Engineer: The target is a sulfatase-modifying factor enzyme-like domain-containing protein from Pseudomonadota.

Target sequence: MPDQRGNSAVMLGLLCLAMAMSRPALAEMQPVGGFEIDRTEVTVGAFRQFVTATGTVTAAERRGGGEVYEAGWTRKPGWTWQAPFGVPAGDDEPAVHVTYAEAEAYCRWAGKRLPTDAEWLEAAYTERRASPPSPFETGRTYLYPTGATPNGANCLGDCGPTPAIDHTSRLTRGIGHAPAGSTKPGVNGLYDMGANAWEWVDGDLGGGQKITRGGSWWYGAVQMHRDHTAGKPPETAVVYIGFRCARSR

Starting minibinder: SLAEELKEKLEELRERLKEVETKEELKEVYKEFREVVKEMKENGIEPLNLGNPQFQNEFQKQIQRLFPKHPPGFDPDQIDDKNEDKVFGN

In silico complex, binder last:
């Protein structure tokens, strides 16, 4: 009876499992119609895997910091994807201060792509699950990713009586992003399609700009509305724009 | 301290925003806001921590009320030196 061989195989198997269990987590995807989309915004932890694997130095890092709007655009030294307000972010916070090209490159590295504008809009506003939980109804199109109202999103201060974070008391600090999966899931079970961070999508706004969708905690409920359309030059790296990936079925 | 003075000024400007009645008043409040933020930056005072996003959110509400021809979702970060006159209707 090869007990020594069996014990050696068990130890090797445990070592393999431990190494496999240490792999970085990627966002789970939600099927929506003919495509899949990340259930959350791409996180700092997930983006770090891409940076580590590829050796990417982001444009915000090369420029000496990303930007914020404060009565004009201001570059902030040390504001980067891993320190959005100049202070290290949690690994589950959205990766921001990324350009369109960097978001696209991450999604490609992950075996994915950026969602098209039409895909992002369908995923955020039109419920496709066969048996969605209340209050969502299959085939309905909603005004907000949170449903009929913006209530519960991580937006600045007009996302209803029970906002995800009460920003009215946060006058002394710049950390406002919610961790992935910590808000109420919305249409199609997706997190933070409304607010938290604006999201790059594959779509042209005109004038050399790429479309951004969803709004952020920096803005109110208006930016979450289905009819809101915005964009930025693709080289923009700012504290309130991140992304999520999609994949064709 | 200067930081406390500038915080109070920004809070006053935010309260004035709620009471503006004309496009000209809105433009003037925005101009004063720019001056406060500029002074903060020249003195190493971080505007984010002193209510900058809250001012911009209130400003957006007043822009939509006073300039109803702007599409829903006009964003304050679309204002820069090149387009200020267009935004305020000059």
């Amino acid at each position: 009876m090869p007990d020594q061989r069996g014990n050696s195989a068990v130890m090797l198997g445990l070592l393999c499992l431990a190494m496999a269990m240490s792999r970085p987590a990627l966002a789970e995807m939600q099927p929506v119609g003919g495509f899949e989309i990340d259930r959350t915004e791409v996180t700092v932890g997930a983006f770090r895997q891409f940076v580590t694997a590829t050796g990417t130095v982001t444009a915000a890092e090369r420029r000496g910091g990303g930007e914020v709007y404060e009565a004009g655009w201001t570059r902030k030294p040390g504001w980067t994807w891993q320190a959005p307000f100049g202070v290290p972010a949690g690994d589950d916070e959205p990766a921001v201060h990324v350009t369109y090209a960097e978001a696209e490159a991450y999604c490609r590295w992950a075996g994915k792509r950026l969602p098209t504008d039409a895909e992002w809009l369908e995923a955020a506003y039109t419920e496709r699950r066969a048996s969605p939980p209340s209050p969502f109804e299959t085939g309905r199109t909603y005004l907000y990713p949170t449903g009929a109202t913006p209530n519960g999103a991580n937006c600045l201060g007009d996302c209803g009586p029970t906002p995800a974070i009460d920003h009215t008391s946060r006058l002394t600090r710049g950390i406002g992003h919610a961790p992935a999966g910590s808000t109420k899931p919305g249409v199609n079970g997706l997190y933070d399609m409304g607010a938290n961070a604006w999201e790059w999508v594959d779509g042209d706004l005109g004038g050399g700009q790429k479309i951004t969708r969803g709004g952020s905690w920096w803005y109110g409920a208006v930016q979450m509305h289905r009819d809101h359309t915005a964009g930025k030059p693709p080289e923009t790296a700012v504290v309130y724009i991140g992304f999520r990936c999609a994949r064709s079925r | 301290s200067l930081a406390e003075e500038l915080k109070e000024k920004l809070e006053e400007l935010r309260e004035r925003l709620k009471e503006v009645e004309t496009k000209e008043e809105l433009k003037e409040v925005y101009k004063e806001f720019r001056e406060v933020v500029k002074e903060m930056k020249e003195n190493g005072i971080e505007p984010l921590n002193l209510g900058n996003p809250q001012f911009q959110n209130e400003f957006q509400k007043q822009i939509q009320r006073l300039f109803p021809k702007h599409p829903p979702g006009f964003d304050p970060d679309q204002i820069d030196d090149k387009n200020e006159d267009k935004v305020f209707g000059n």

Analyst: All structures and binding effects here are computed predictions, not experimental measurements.

Engineer: The first round mutates the binder with K7D and Q56R. K7 has no steady contact, while Q56 lies against target Y69 and hydrogen-bonds to its backbone. What happens?

Analyst: Predicted affinity is far lower, with no reliable binding arrangement, so the start remains the baseline. A long, charged arginine may fit poorly beside that ring, though K7D could also contribute.

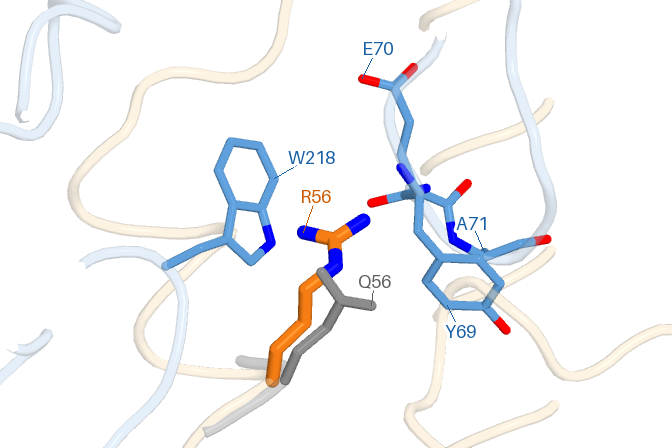
Q56R near target Y69 and W218, with old side chains gray, new ones orange and target residues blue. Only one of the repeated predictions is pictured each time, with dashes for its possible hydrogen bonds; the text goes by what most predictions agree on, which may be fewer bonds.

Engineer: What about E46D and P72H? E46 forms a salt bridge with target K76 near the like-charged E70, and P72 grazes target H228.

Analyst: The pair is predicted to improve binding and becomes the baseline. D46 keeps both charge relationships. H72 rests against target D227 and hydrogen-bonds through its backbone to H228. That added contact may explain the gain, but neither mutation is tested alone.

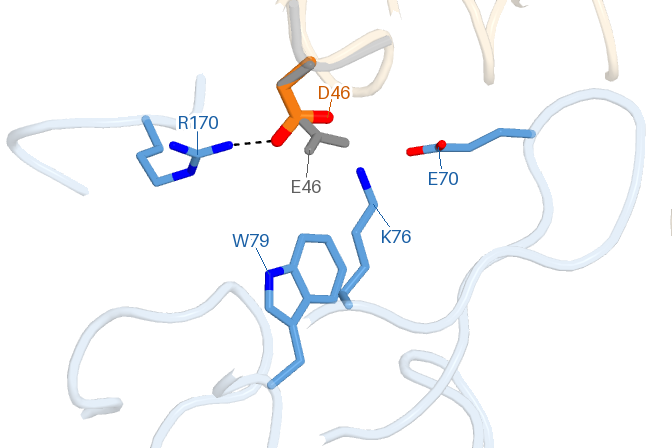
E46D beside target E70 and K76.

Engineer: Next come P47K, Q56W and F74S. P47 touches target E70, Q56 sits against Y69, and F74 brushes Q223.

Analyst: This comes out far behind in the prediction, without a dependable pose, and is dropped. Losing proline's rigidity or crowding position 56 could be responsible.

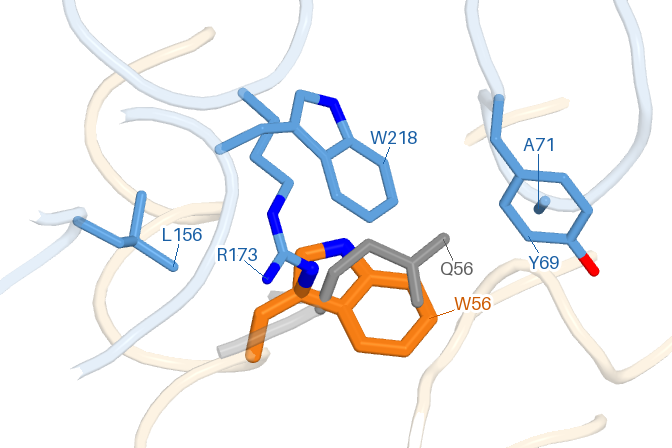
Q56W near target Y69 and W218.

Engineer: And D46W, P53T and P76I? D46 pairs with target K76, and P53 nestles against L156 and W218. Binder P76 touches target Y219 and makes a backbone hydrogen bond to Y69.

Analyst: Predicted affinity falls sharply, and placement is uncertain. The baseline stands. Giving up a salt bridge and two shape-setting prolines may be too disruptive.

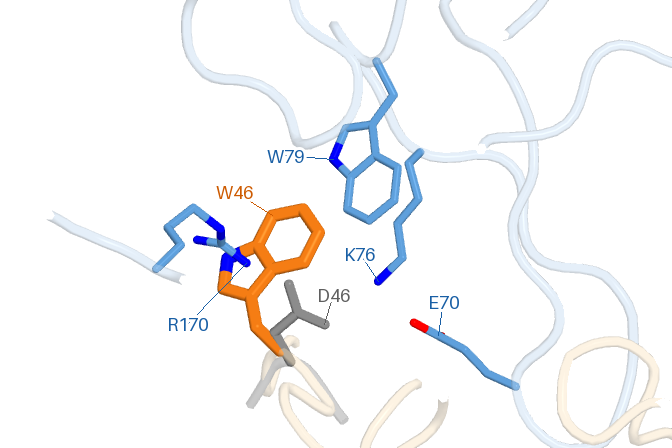
D46W near target E70 and K76.

Engineer: How do L48F, Q56D and D75E fare? L48 lies among target F85, I175, W217 and W218. Q56 meets Y69, and D75 hydrogen-bonds to Q223 and H228.

Analyst: They are predicted to impair binding and are not kept. F48 adds target W79, D56 trades Y69 for a hydrogen bond to W218, and E75 keeps H228 and reaches W198 and A230 but loses Q223. Binder P53 also leaves target L156, and binder N57 loses its bond to G220. The losses apparently outweigh the additions.

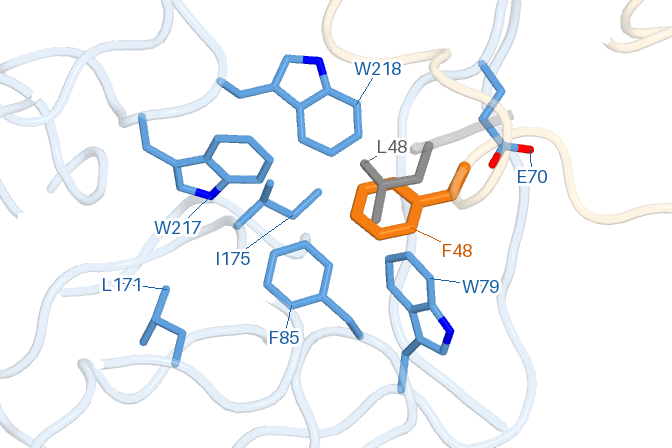
L48F among target W79, F85, I175, W217 and W218.

Engineer: Now Q56L, F59L and P76V. Q56 touches target Y69, F59 has no steady partner, and P76 contacts Y69 and Y219.

Analyst: Predicted affinity is higher, and this is the new baseline. L56 lies against both target Y69 and W218. V76 loses Y219 but keeps the backbone bond to Y69, and binder D77 gains one to target W73. Leucine plausibly suits those aromatic rings, although the credit is shared.

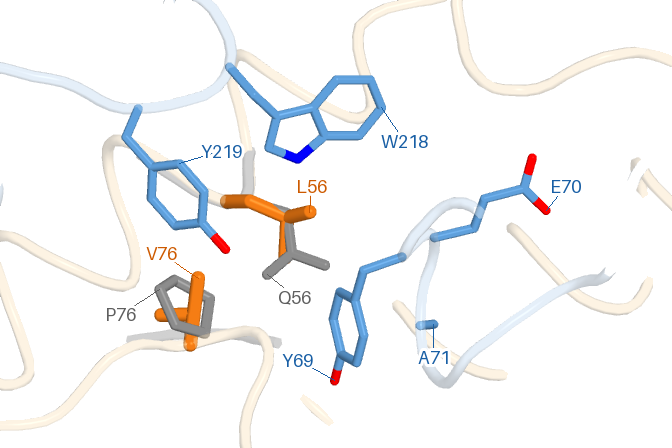
Q56L and P76V near target Y69, W218 and Y219.

Engineer: What do R34V, P47Y and K61Y do? R34 rests on target A71, P47 on E70, and K61 forms a salt bridge with D158.

Analyst: The variant comes out behind in the prediction, so the baseline stays. V34 hardly reaches A71, and neither tyrosine finds a steady partner. Binder K41 gains contact with target E70, but binder Y30 loses its bond to Y69 and L48 leaves F85. Lost packing and charge pairing probably both matter.

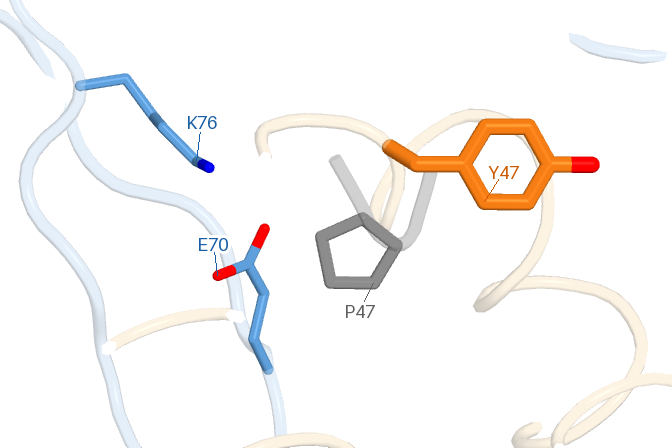
P47Y near target E70 and K76.

Engineer: Then K61P, H72N and F74K? K61 pairs with target D158, H72 now shares a backbone hydrogen bond with T229, and F74 skims H228.

Analyst: Predicted affinity is lower, and they are discarded. P61 and N72 have no lasting contacts, and K74 only grazes target Q223 and H228. Proline may also distort the third helix, where binder Q60 loses its bond to target Q223.

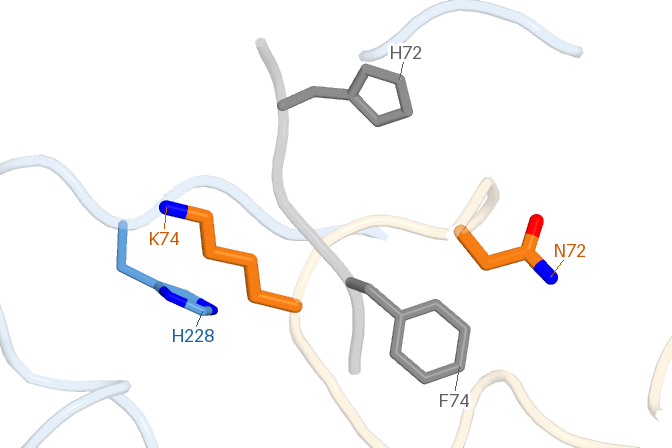
H72N and F74K near target H228.

Engineer: Consider Y30Q, K41S and D75F. Y30 hydrogen-bonds to target Y69 and K41 to T74. D75 bonds to Q223 and H228 and touches W198.

Analyst: These are predicted to impair binding severely, leaving no trustworthy pose, so nothing carries forward. Phenylalanine cannot replace aspartate's hydrogen bonds, and the shorter side chains may not reach their partners.

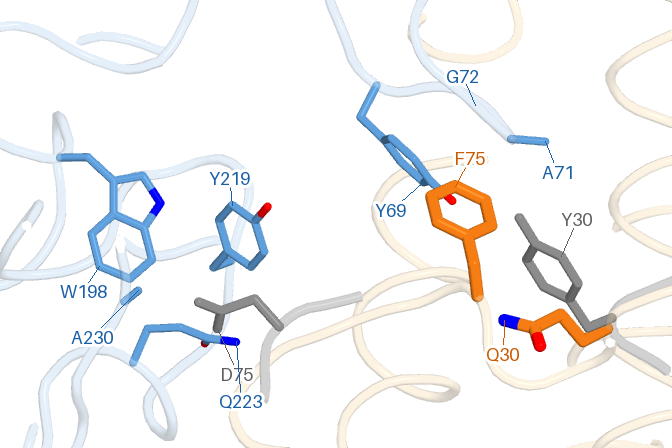
D75F and Y30Q near target Y69, W198 and Q223.

Engineer: What about V76L and D77N? V76's backbone bonds to target Y69. D77 lies against Y69 and W73, hydrogen-bonds to W73, Y219 and Y240, and forms a salt bridge with K232.

Analyst: Predicted affinity is much lower, the pose is unresolved, and the baseline holds. Asparagine has nearly aspartate's shape, which suggests the charge matters, though V76L is not cleared.

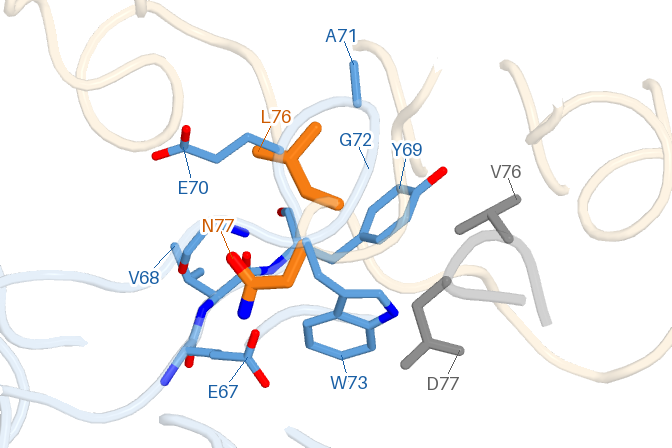
D77N and V76L near target Y69 and W73.

Engineer: And N57H with D77L? N57 touches target L156 and bonds to the G220 backbone, while D77 has that same network.

Analyst: The pair lands far behind in the prediction and is dropped, with no convincing complex. Leucine can satisfy neither the target's tyrosine hydroxyls nor K232, a likely cost alongside any from H57.

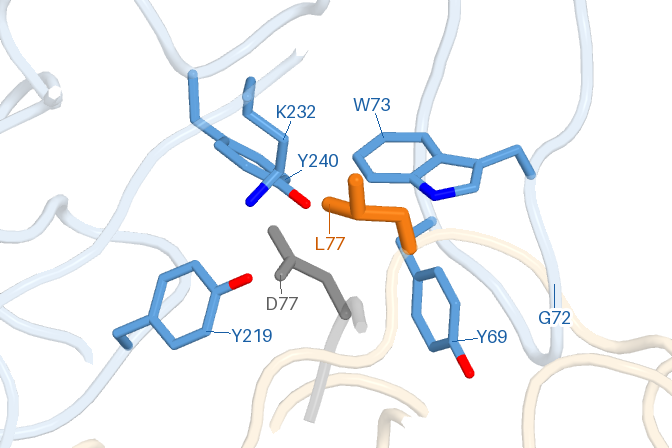
D77L near target Y219, K232 and Y240.

Engineer: Next, D77M and I79V. D77 pairs with target K232, and I79's backbone bonds to Y69.

Analyst: Again predicted affinity plunges, no pose is credible, and the baseline stays. Valine could supply the same backbone bond, so losing aspartate seems the likelier cause.

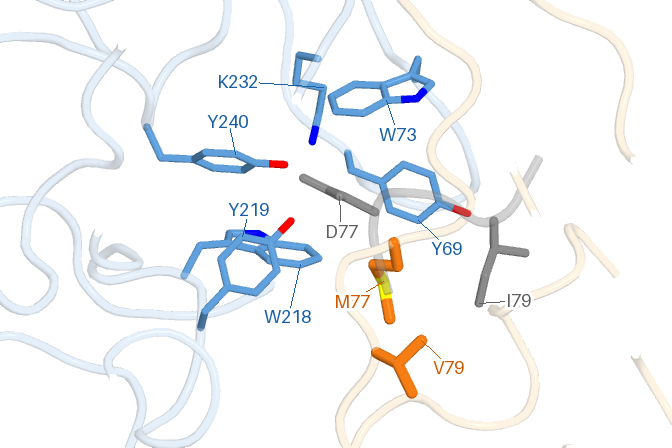
D77M and I79V near target Y69, Y219, K232 and Y240.

Engineer: How about F33G, D77P and I79F? F33 covers target A71, and D77 and I79 have the contacts just described.

Analyst: They are predicted to impair binding greatly and are set aside, with placement unclear. Glycine may loosen the second helix, and proline lacks both the charge and a backbone NH.

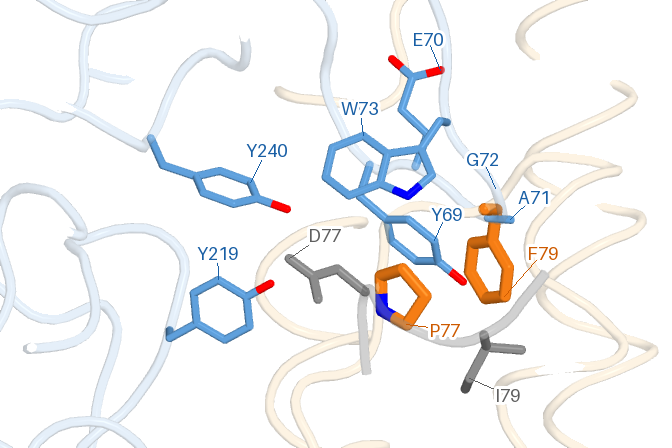
D77P and I79F near target Y69, W73 and Y219.

Engineer: Now R34K, N52F and L56W. R34 touches target A71, N52 touches E70, and L56 meets Y69 and W218.

Analyst: Predicted affinity is far lower, so the baseline remains. F52 spreads over target Y69, E70, A71 and W218, W56 swaps W218 for A71, and K34 loses contact. Binder F33 and V37 leave target A71, and Y30 loses Y69. The bulky rings may displace the second helix.

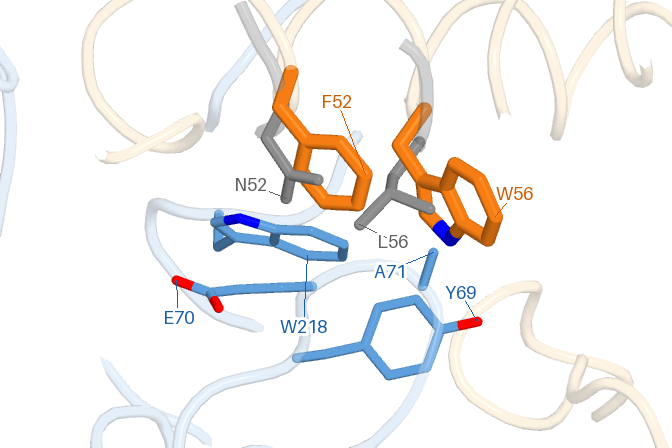
N52F and L56W near target Y69, A71 and W218.

Engineer: What follows from H72L, D75L and I79D? H72 bonds to target T229, D75 to Q223 and H228, and I79 to Y69.

Analyst: This finishes well behind in the prediction and is not kept. The binder shifts, and none of the new residues holds a contact. The loop's hydrogen bonds probably help position it.

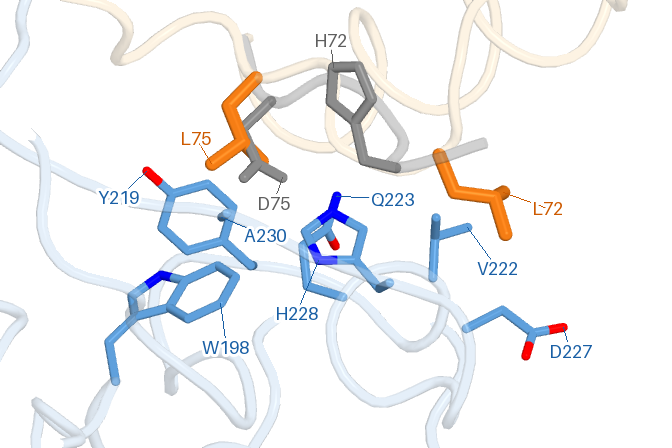
D75L and H72L near target Q223, D227 and H228.

Engineer: And N49F, Q64M and D80T? N49 only brushes target L171 and T172, Q64 rests on V222, and D80 has no steady contact.

Analyst: The set comes out ahead in the prediction and becomes the baseline. F49 settles against target F85, R173 and I175, M64 keeps V222, and T80 stays unengaged. Binder Y30 loses target Y69, and L48 loses W218. Extra nonpolar burial by F49 is a plausible, unisolated explanation.

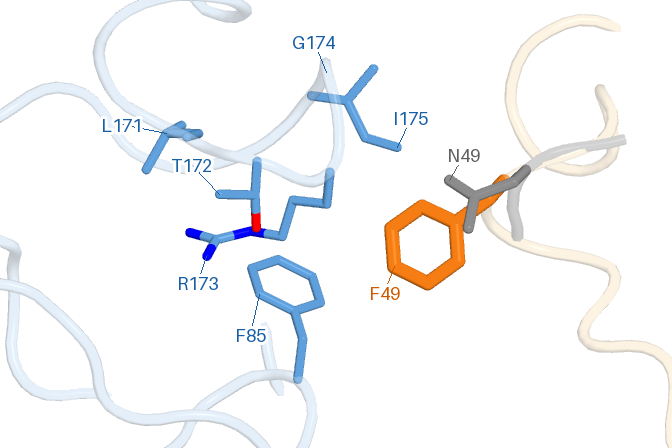
N49F beside target F85, R173 and I175.

Engineer: Next are V37L, P53R and M64A. V37 touches target E70 and A71, P53 touches L156 and W218, and M64 touches V222.

Analyst: Predicted affinity drops steeply, and the baseline holds. L37 and R53 keep those partners, and R53 adds W217, but A64 loses V222. Binder K41 loses a salt bridge to target E70, and N52 a hydrogen bond to it. Arginine's charge may suit this nonpolar patch poorly, though the contacts don't fully explain so large a drop.

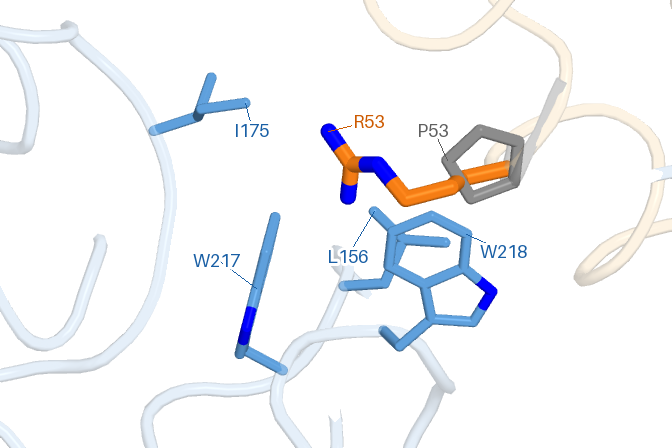
P53R near target L156, W217 and W218.

Engineer: What about L48N, F49Y and F74S? L48 sits among target W79, F85, I175 and W217. F49 meets F85, R173 and I175, and F74 grazes H228.

Analyst: They are predicted to impair binding and are dropped. N48 turns to target V68 and W218 and hydrogen-bonds to E70, Y49 makes only glancing contacts, and S74 makes none. Polar groups probably serve the patch around F85 less well.

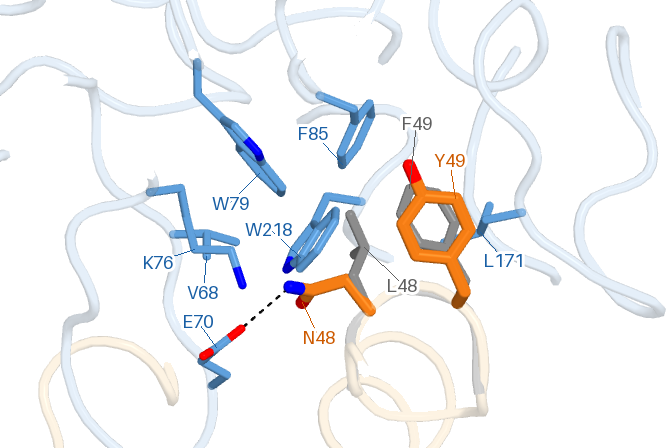
L48N and F49Y near target E70, W79 and F85.

Engineer: Which design is best overall?

Analyst: The baseline carrying E46D, N49F, Q56L, F59L, Q64M, P72H, P76V and D80T. Its predicted affinity is far higher than the start's, and its modelled interface is confident.

Final sequence: SLAEELKEKLEELRERLKEVETKEELKEVYKEFREVVKEMKENGIDPLFLGNPQFLNELQKQIMRLFPKHPHGFDVDQITDKNEDKVFGN

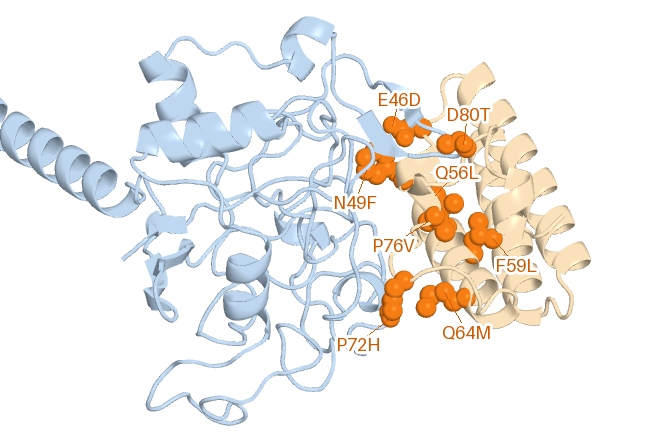
The final complex, with the target pale blue, the binder pale orange and changed side chains as orange spheres.

Engineer: So what does this target want from a binder?

Analyst: The predictions favor nonpolar packing combined with well-placed polar groups, though the mutations come in groups and individual roles are inferred. Binder L48 and F49 cover the patch around target F85 and I175. P53 and L56 flank target W218, F33 and V37 cover A71, and M64 meets V222.

On the polar side, they favor binder D77 facing target Y219, Y240 and K232, and D75 facing Q223 and H228. Binder D46 pairs with target K76, K61 with D158, and K41 with E70, while H72 rests against D227.

They disfavor replacing D75 or D77, since every variant doing so falls behind. Also avoid charge or tryptophan at 56, bulk at 52, polar groups at 48 and 49, and swapping out the prolines at 47 and 53.